The target is DEKNAAC104042, from Brettanomyces.

Target sequence: MPFTTTLATTIVPDFQILLTVPTNSDAHTIPITLHVSKEGANTKLGAYVYSIVDTRRSERTVYQSLLNNSDEESVDLAKKLGTLVSRRYSVPSYVSVSGEVGIEEYLPMSREVIRVIEEQGMS

Starting minibinder sequence: MEDYRRRAREVRERYGDMAWLIASTYLDTLEKLERLERAAARNPEAAEKYRRILELREEVEEIYRELKEEYGEDAAYRILEELARQ

In silico complex, binder last:
């Protein structure tokens, strides 16, 4: 199996995380997808960000494209999560954030995302 | 730009990716707050901006508290100082 899709249970109430993580040695070519929803699958379409990292240079610059615009907070969070995931694991990522995600939720949620990805064998 | 990227890398290497995430969010939110405060000073009758200023002040305090709770007060200060240097 080249990848696994995981629906993670978050310790933050009312959030759902849908995560797709590559499971083989070619993980750096298969992107991580991350969808965060506060109000379930029926919320309006939120921010959607594509991120890639330039692994040929020591700076490891992340380049991002906004695939769907939204409110400033959701876009900022999607960009930060995309930067985190793509830089940490050296893979492309697709990140969406929909619903109202506050500061008290997004930091624990970010820790949960890292935990789930690393349970799938990425580090 | 290049100096910031180097300092961000050092923060990530010394304190981890989460420290970078929390600290950069604090600094970005503080910048938004300062911009809005300057705009409100130029037009003090804009009630909408005043309400947003109060919201951003609360967010800044909450993010700083999270950084402090995770890393301790001394490390939180050092992380922010390092990342904010010009």
């Amino acid at each position: 199996m080249p990848f696994t899709t995981t629906l993670a249970t978050t310790i933050v109430p009312d959030f759902q995380i849908l995560l797709t993580v590559p499971t083989n040695s070619d993980a750096h070519t298969i992107p991580i997808t991350l969808h965060v929803s506060k109000e379930g699958a029926n919320t309006k379409l939120g921010a959607y960000v594509y991120s890639i990292v330039d692994t040929r240079r020591s700076e490891r610059t992340v380049y991002q494209s906004l695939l769907n615009n939204s409110d400033e907070e959701s876009v900022d969070l999607a960009k930060k999560l995309g930067t985190l995931v793509s830089r940490r694991y050296s893979v492309p990522s697709y990140v969406s954030v929909s619903g109202e995600v506050g500061i008290e939720e997004y930091l624990p949620m970010s820790r949960e995302v890292i935990r789930v990805i690393e349970e799938q064998g990425m580090s | 730009m290049e100096d910031y990227r180097r300092r961000a890398r050092e923060v990530r290497e010394r304190y981890g990716d989460m420290a970078w995430l929390i600290a950069s969010t604090y600094l970005d939110t503080l910048e938004k707050l300062e911009r809005l405060e300057r705009a409100a000073a130029r037009n003090p009758e804009a009630a909408e901006k005043y309400r947003r200023i109060l919201e951003l002040r609360e967010e800044v305090e909450e993010i700083y508290r999270e950084l402090k709770e995770e890393y301790g007060e001394d490390a939180a200060y050092r992380i922010l100082e390092e990342l904010a240097r010009q």

Every structure and every verdict on binding here comes from a computed prediction of the interface, not from measurement.

## Mutant 1: T25Y

T25, on the binder's second helix, rests against target Y106. Replacing it with tyrosine is predicted to destabilize the complex, so the starting design remains the parent sequence. The mutant has no reliable docking position from which to read new contacts. A plausible explanation is that a large aromatic ring does not fit the space that the compact threonine occupies.

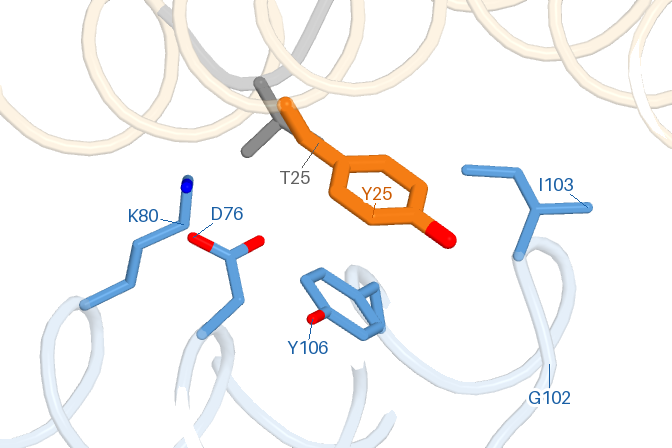
Binder mutation T25Y, with the old side chain in gray, the new one in orange, and target residues including K80, I103 and Y106 in blue. The close-ups each come from a single predicted structure, whose polar contacts are dashed; the discussion ignores those that don't recur across predictions.

## Mutant 2: D17Q+S24E

On helix 2 of the binder, D17 lies against target L84 and forms a salt bridge with target R88, while S24 grazes target K80. The double mutant ranks lower than the parent sequence, and its placement is uncertain. Glutamine removes the charge that pairs with R88, and glutamate adds bulk and charge near K80. Either could be responsible.

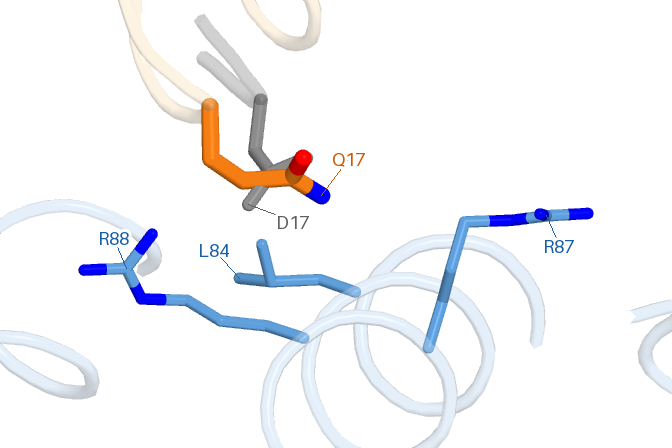
Binder mutation D17Q beside target L84, R87 and R88.

## Mutant 3: D17E+D28N

Both mutations alter aspartates on binder helix 2 that form salt bridges: D17 with target R88, and D28 with target K80. Together they are expected to hurt, and no dependable binding geometry emerges. Asparagine keeps roughly the shape of aspartate but cannot balance a lysine's charge, while glutamate keeps the charge but holds it farther out. Their effects cannot be separated here.

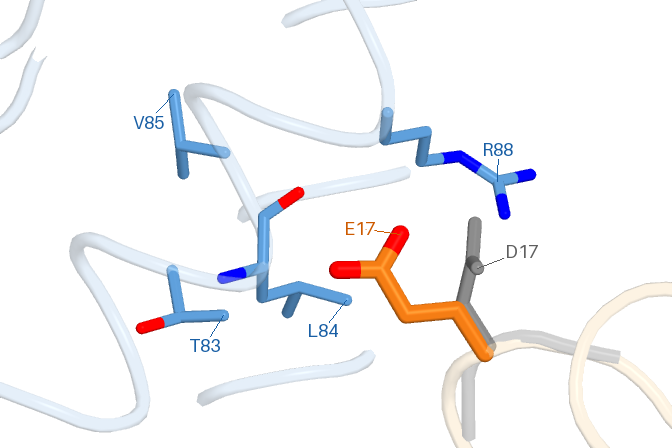
Binder mutation D17E, overlaid on the parent's pose, with target T83, L84, V85 and R88.

## Mutant 4: E70R

E70, on the binder's third helix, pairs with target R111, and arginine reverses its charge. The mutation is predicted to be harmless but brings no gain, so it is not kept. R70 now sits near a like charge, while elsewhere binder D17 gains a salt bridge to target R87, S24 a hydrogen bond to target K80, and T25 contact with target L107. These gains may offset the repulsion, or the original pair may contribute little.

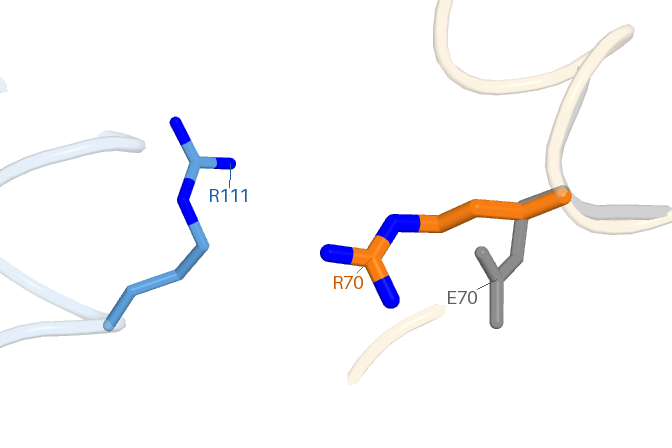
Binder mutation E70R near target R111, with the parent overlaid on the new pose.

## Mutant 5: T25S+K32P

Binder T25 touches target Y106, and K32, two turns farther along helix 2, forms a salt bridge with target D76. This mutant is expected to be a weaker binder. It cannot be placed on the target with confidence. Proline removes the charge and tends to break helices, while serine lacks the methyl group that threonine offers for packing, so both are plausible causes.

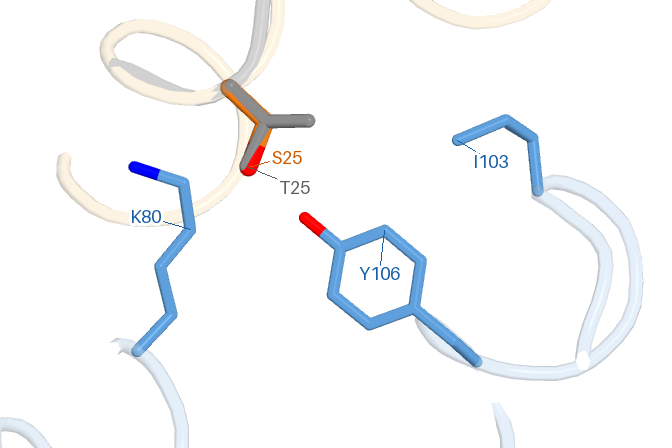
Binder mutation T25S, superimposed on the parent's pose, with target K80, I103 and Y106.

## Mutant 6: E13R+M18Y

E13, on binder helix 1, has no lasting contact with the target, whereas M18, on helix 2, nestles against target S110, R111 and I114. The prediction is that the pair is harmful, and the bound arrangement is left unresolved. A rigid tyrosine may fit poorly where flexible methionine follows the target's helical surface, although the charge reversal at position 13 could also matter.

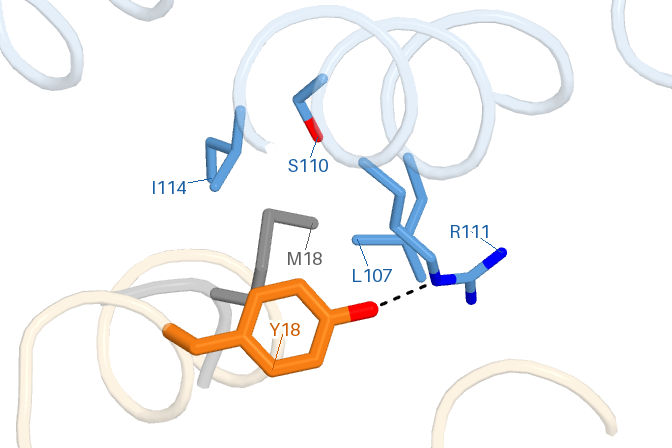
Binder mutation M18Y among target L107, S110, R111 and I114.

## Mutant 7: K32E+E66L

Binder K32 pairs with target D76, and E66, on helix 3, only brushes target L107. With both replaced, the design ranks lower and has no trustworthy pose. Glutamate at position 32 would face the target's acidic E72, E73 and D76, making repulsion a reasonable guess. Losing the acid at position 66 may add to the cost.

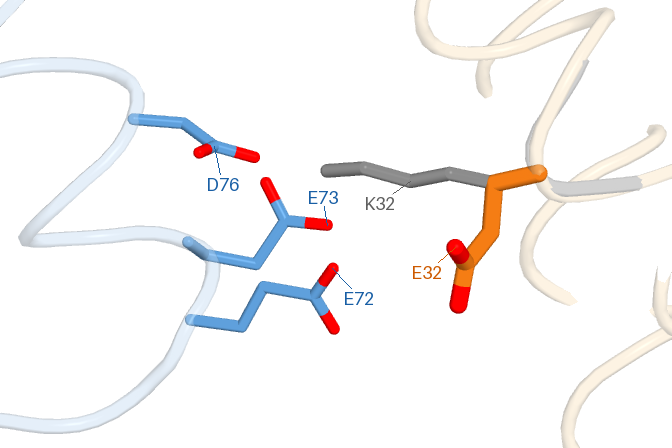
Binder mutation K32E, placed on the parent's pose, with target E72, E73 and D76.

## Mutant 8: D17Q

This mutation, now made alone, neutralizes the binder aspartate that touches target L84 and pairs with target R88. It is predicted to destabilize the complex, which shows that D17Q can hurt without S24E. The new contacts are uncertain. In this parent sequence, at least, a longer polar amide seems a poor substitute for the short acid.

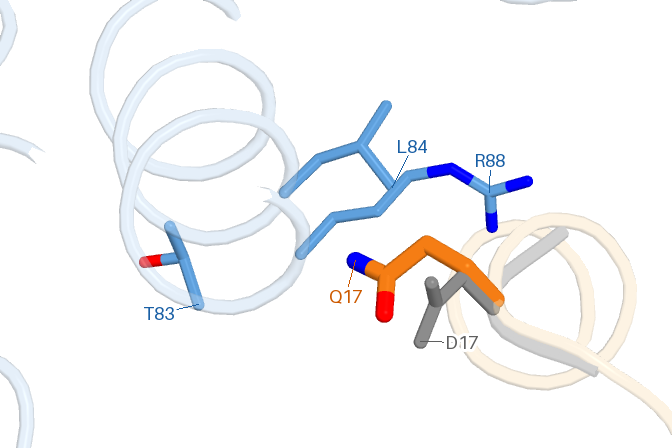
Binder mutation D17Q, overlaid on the parent's pose, with target T83, L84 and R88.

## Mutant 9: T25D

Aspartate replaces the binder threonine that lies against target Y106. The change is expected to hurt, and the mutant finds no convincing position on the target. Because aspartate is close to threonine in size, bulk is an unlikely cause. The site probably favors a side chain that is both compact and partly nonpolar, as burying a charge means stripping away tightly held water.

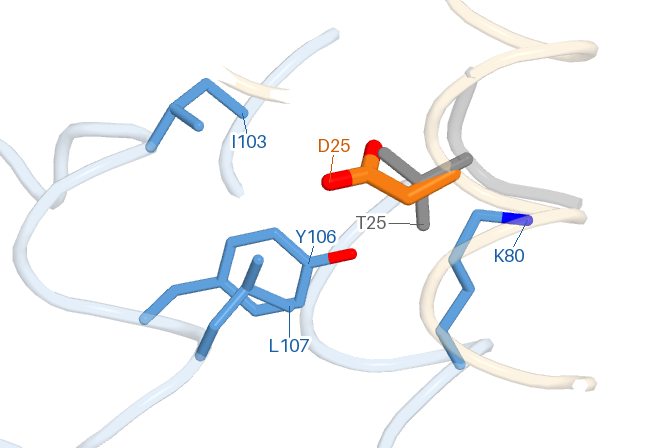
Binder mutation T25D, set on the parent's pose, with target K80, I103, Y106 and L107.

## Mutant 10: E62R

E62, on binder helix 3, lies close to another acid, target E104. With arginine in its place the design ranks far higher, and it becomes the new parent sequence.

R62 itself makes no persistent contact with the target. The gains appear on helix 2, where L21 meets target S110, S24 hydrogen bonds to target K80, and T25 reaches target L107. Relieving the repulsion near E104 probably lets the whole binding face settle more closely.

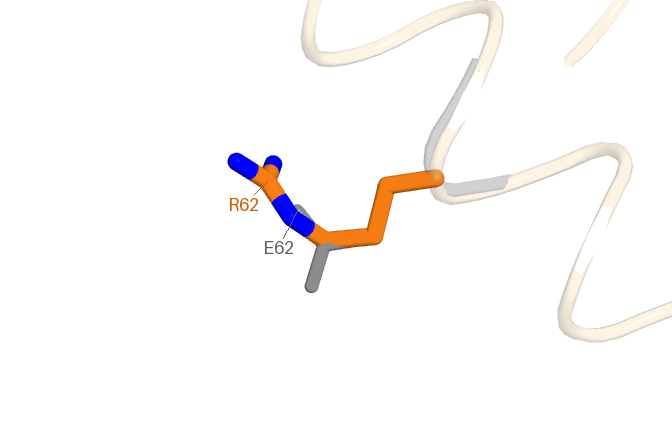
Binder mutation E62R, with the parent overlaid on the new pose and no target residue near enough to draw.

## Mutant 11: R12M+V60L

R12, on binder helix 1, presses against target R87, bringing two positive charges together. V60, on helix 3, has no regular contact with the target. The pair is predicted to stabilize the complex greatly, and both mutations join E62R in the parent sequence.

M12 still lies against R87, and binder D17 regains its contact with target L84 and its salt bridge to target R88. Methionine plausibly preserves the packing without the repulsion. L60 stays off the interface, but leucine favors helices more than valine does and may support the fold, so neither mutation can take sole credit.

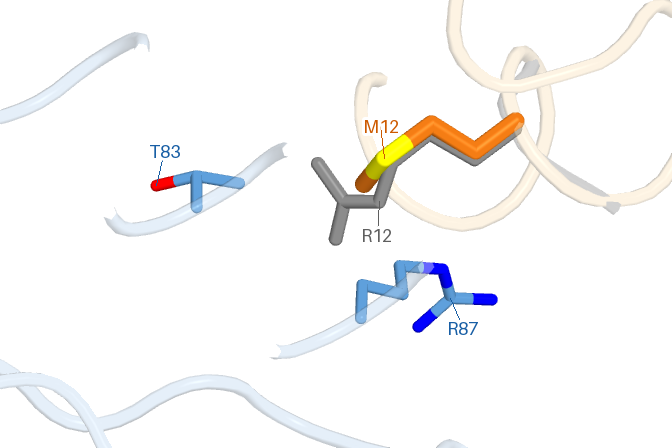
Binder mutation R12M beside target T83 and R87.

## Mutant 12: T29G

T29, on binder helix 2, makes only glancing contact with target I103. Removing its side chain leaves the ranking about the same, and the parent sequence stands. G29 still skims I103, and binder T25 now rests on that residue. Binder L21 loses target S110, while target E104 loses both an attraction to binder R52 and a repulsion from binder E55. These shifts may roughly cancel.

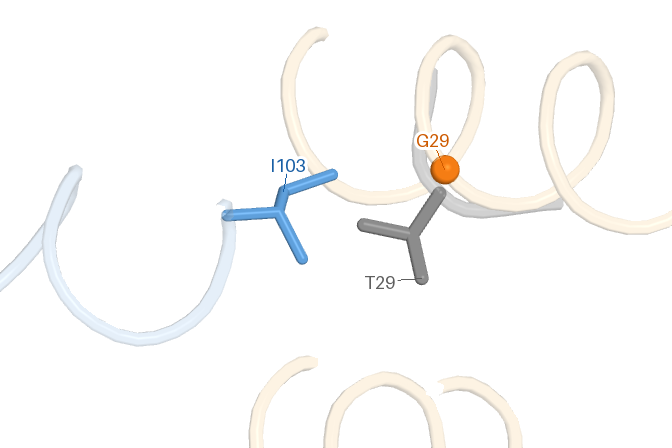
Binder mutation T29G next to target I103.

## Mutant 13: E66F

In the current parent sequence, E66 on binder helix 3 forms a salt bridge with target R111. The phenylalanine mutant is expected to be a much weaker binder.

The ring lies against target L107, P108 and R111, and binder M18, L21 and I63 gain packing too. However, the salt bridge is gone, L21 leaves target L107, S24 loses its hydrogen bond to target K80, and binder R35 parts from target E72. The added nonpolar contact apparently fails to repay these losses.

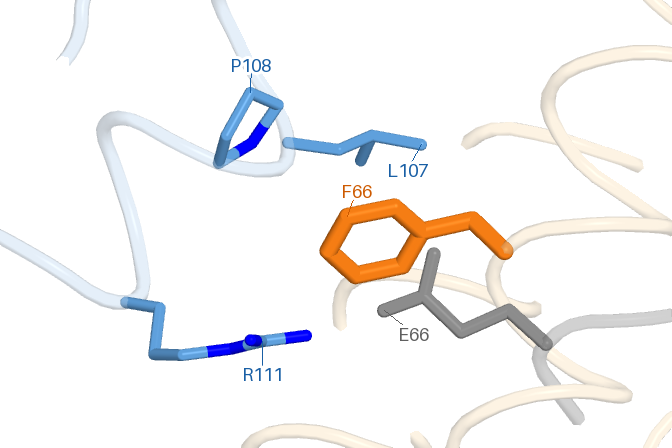
Binder mutation E66F with target L107, P108 and R111.

## Mutant 14: D17L

Binder D17 touches target L84 and R88 and pairs with the latter's charge. Leucine here is predicted to be harmless, with no advantage, and is not adopted. L17 lies against target L84, R87 and R88, while binder K32 gains a salt bridge to target E72 and contact with target I103. Packing against leucine and the arginines' carbon chains may compensate for the lost charge pair in a way that polar glutamine could not in the starting design.

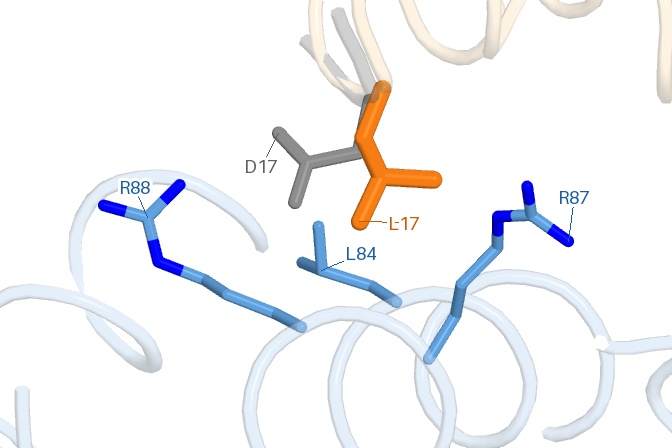
Binder mutation D17L among target L84, R87 and R88.

## Mutant 15: M12R+T25S

Binder M12, which rests on target R87, reverts to arginine, and T25, which contacts target Y106 and L107, loses its methyl group. The result ranks far lower.

R12 again puts a positive charge against R87, and S25 trades packing for a hydrogen bond to Y106. Among other shifts, binder S24 loses its hydrogen bond to target K80, and binder R62 replaces R52 as the partner of target E104. Renewed repulsion and poorer packing both agree with earlier mutants, but their shares are unknown.

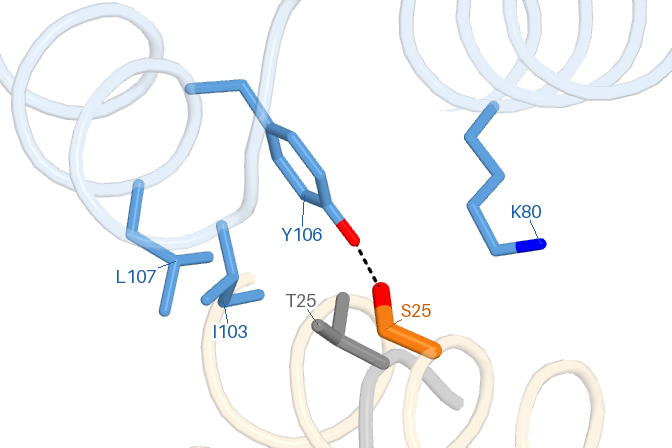
Binder mutation T25S near target K80, I103, Y106 and L107.

## Mutant 16: R35Q+E70K

R35, on binder helix 2, forms a salt bridge with target E72, and E70, on helix 3, forms one with target R111. Changing both is predicted to be very harmful.

Neither new residue holds a contact, and the binder shifts. Its L21 and T25 leave target L107, R9 leaves target E59, and M18 meets target L84. The tolerance of E70R points tentatively toward R35Q or the combined loss, but that result involves a different side chain and parent.

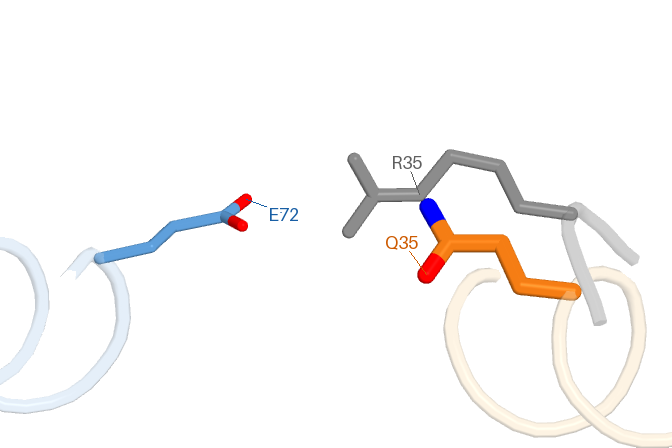
Binder mutation R35Q beside target E72.

## Mutant 17: D17G

Glycine removes the binder side chain that touches target L84 and pairs with target R88. This is expected neither to help nor to hurt, and D17 is retained. G17 scarcely reaches L84, but binder L21 moves onto it from target L107, and binder M12 adds contact with target T83. The salt bridge at position 17 thus appears dispensable in this parent sequence, perhaps because neighbors compensate.

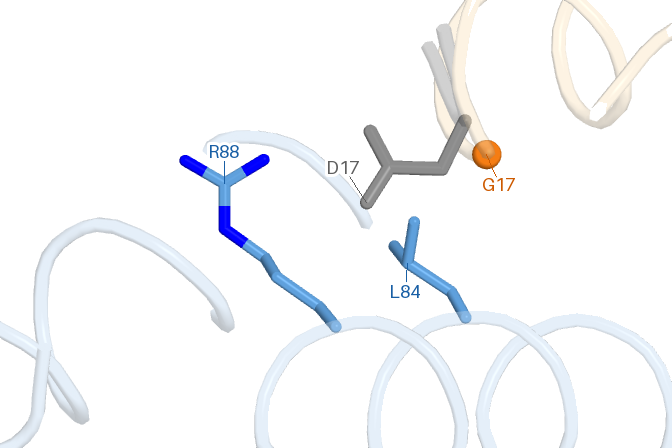
Binder mutation D17G with target L84 and R88.

## Mutant 18: W20F+T25Y

On binder helix 2, W20 lies across target K80 and T83, and T25 meets target Y106 and L107. These mutations are predicted to destabilize the complex severely, leaving no reliable pose. T25Y alone ranks lower in the starting design, so crowding is again a likely contributor. The smaller ring at position 20 may also lose packing, but it is not tested separately.

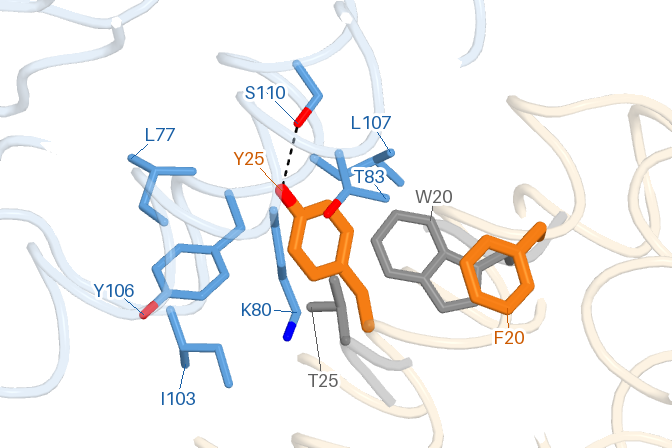
Binder mutations W20F+T25Y with target residues including K80, T83, Y106 and L107.

## Mutant 19: R5D+D17K

Both mutations reverse a binder charge: R5, on helix 1, lightly touches target T61 and Y63, and D17 contacts target L84 and pairs with target R88. The mutant ranks far lower, and its contacts cannot be assigned with confidence. Lysine would face target R87 and R88, and creating repulsion may cost more than merely losing a salt bridge. R5D could contribute as well.

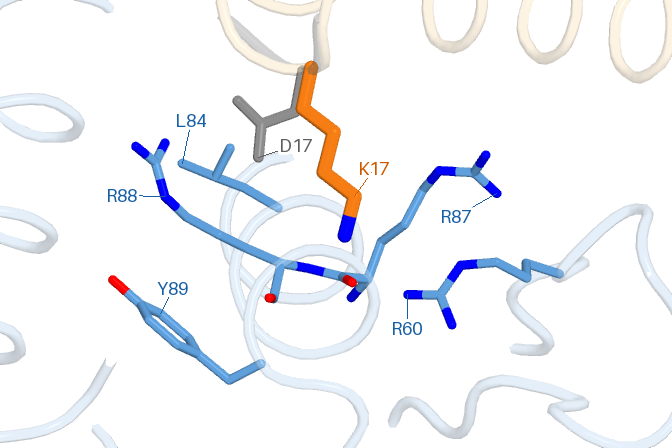
Binder mutation D17K, overlaid on the parent's pose, with target residues including L84, R87 and R88.

## The resulting design

The best design is mutant 11, which carries R12M+V60L+E62R. It ranks far higher than the starting design, and its interface is predicted with confidence.

Final sequence: MEDYRRRAREVMERYGDMAWLIASTYLDTLEKLERLERAAARNPEAAEKYRRILELREELERIYRELKEEYGEDAAYRILEELARQ

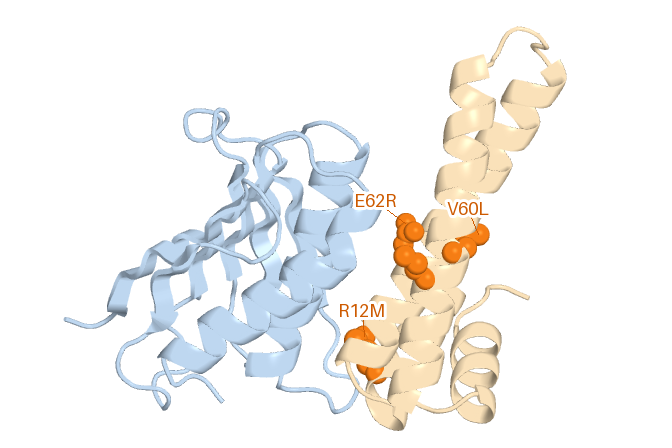
The final complex, with the target in pale blue, the binder in pale orange, and the side chains changed by R12M+V60L+E62R as orange spheres.

## What the target favors

The predictions favor a binder whose second helix supplies the central packing: W20 against target K80 and T83, L21 and I22 against target L107, and M18 against target R111. Position 25, on target Y106 and L107, suits a compact, partly nonpolar threonine better than tyrosine or aspartate. Binder S24 and D28 give target K80 a hydrogen bond and a countercharge.

Around this center, the models favor basic residues at binder positions 32 and 35, facing target E73 and E72, and an acid at 66, facing target R111. Arginine is preferred to glutamate at 62, and uncharged methionine at 12 is favored together with leucine at 60. Positions 29 and 70 each tolerate a single substitution, and in the improved binder position 17 accepts aspartate, leucine or glycine.

The predictions argue against adding positive charge near target R87 and R88, crowding acids around target E104, and exchanging the salt bridge at binder position 66 for aromatic bulk. Both large predicted gains accompany the removal of a like-charge pair, with no new contact made by the mutated residues themselves.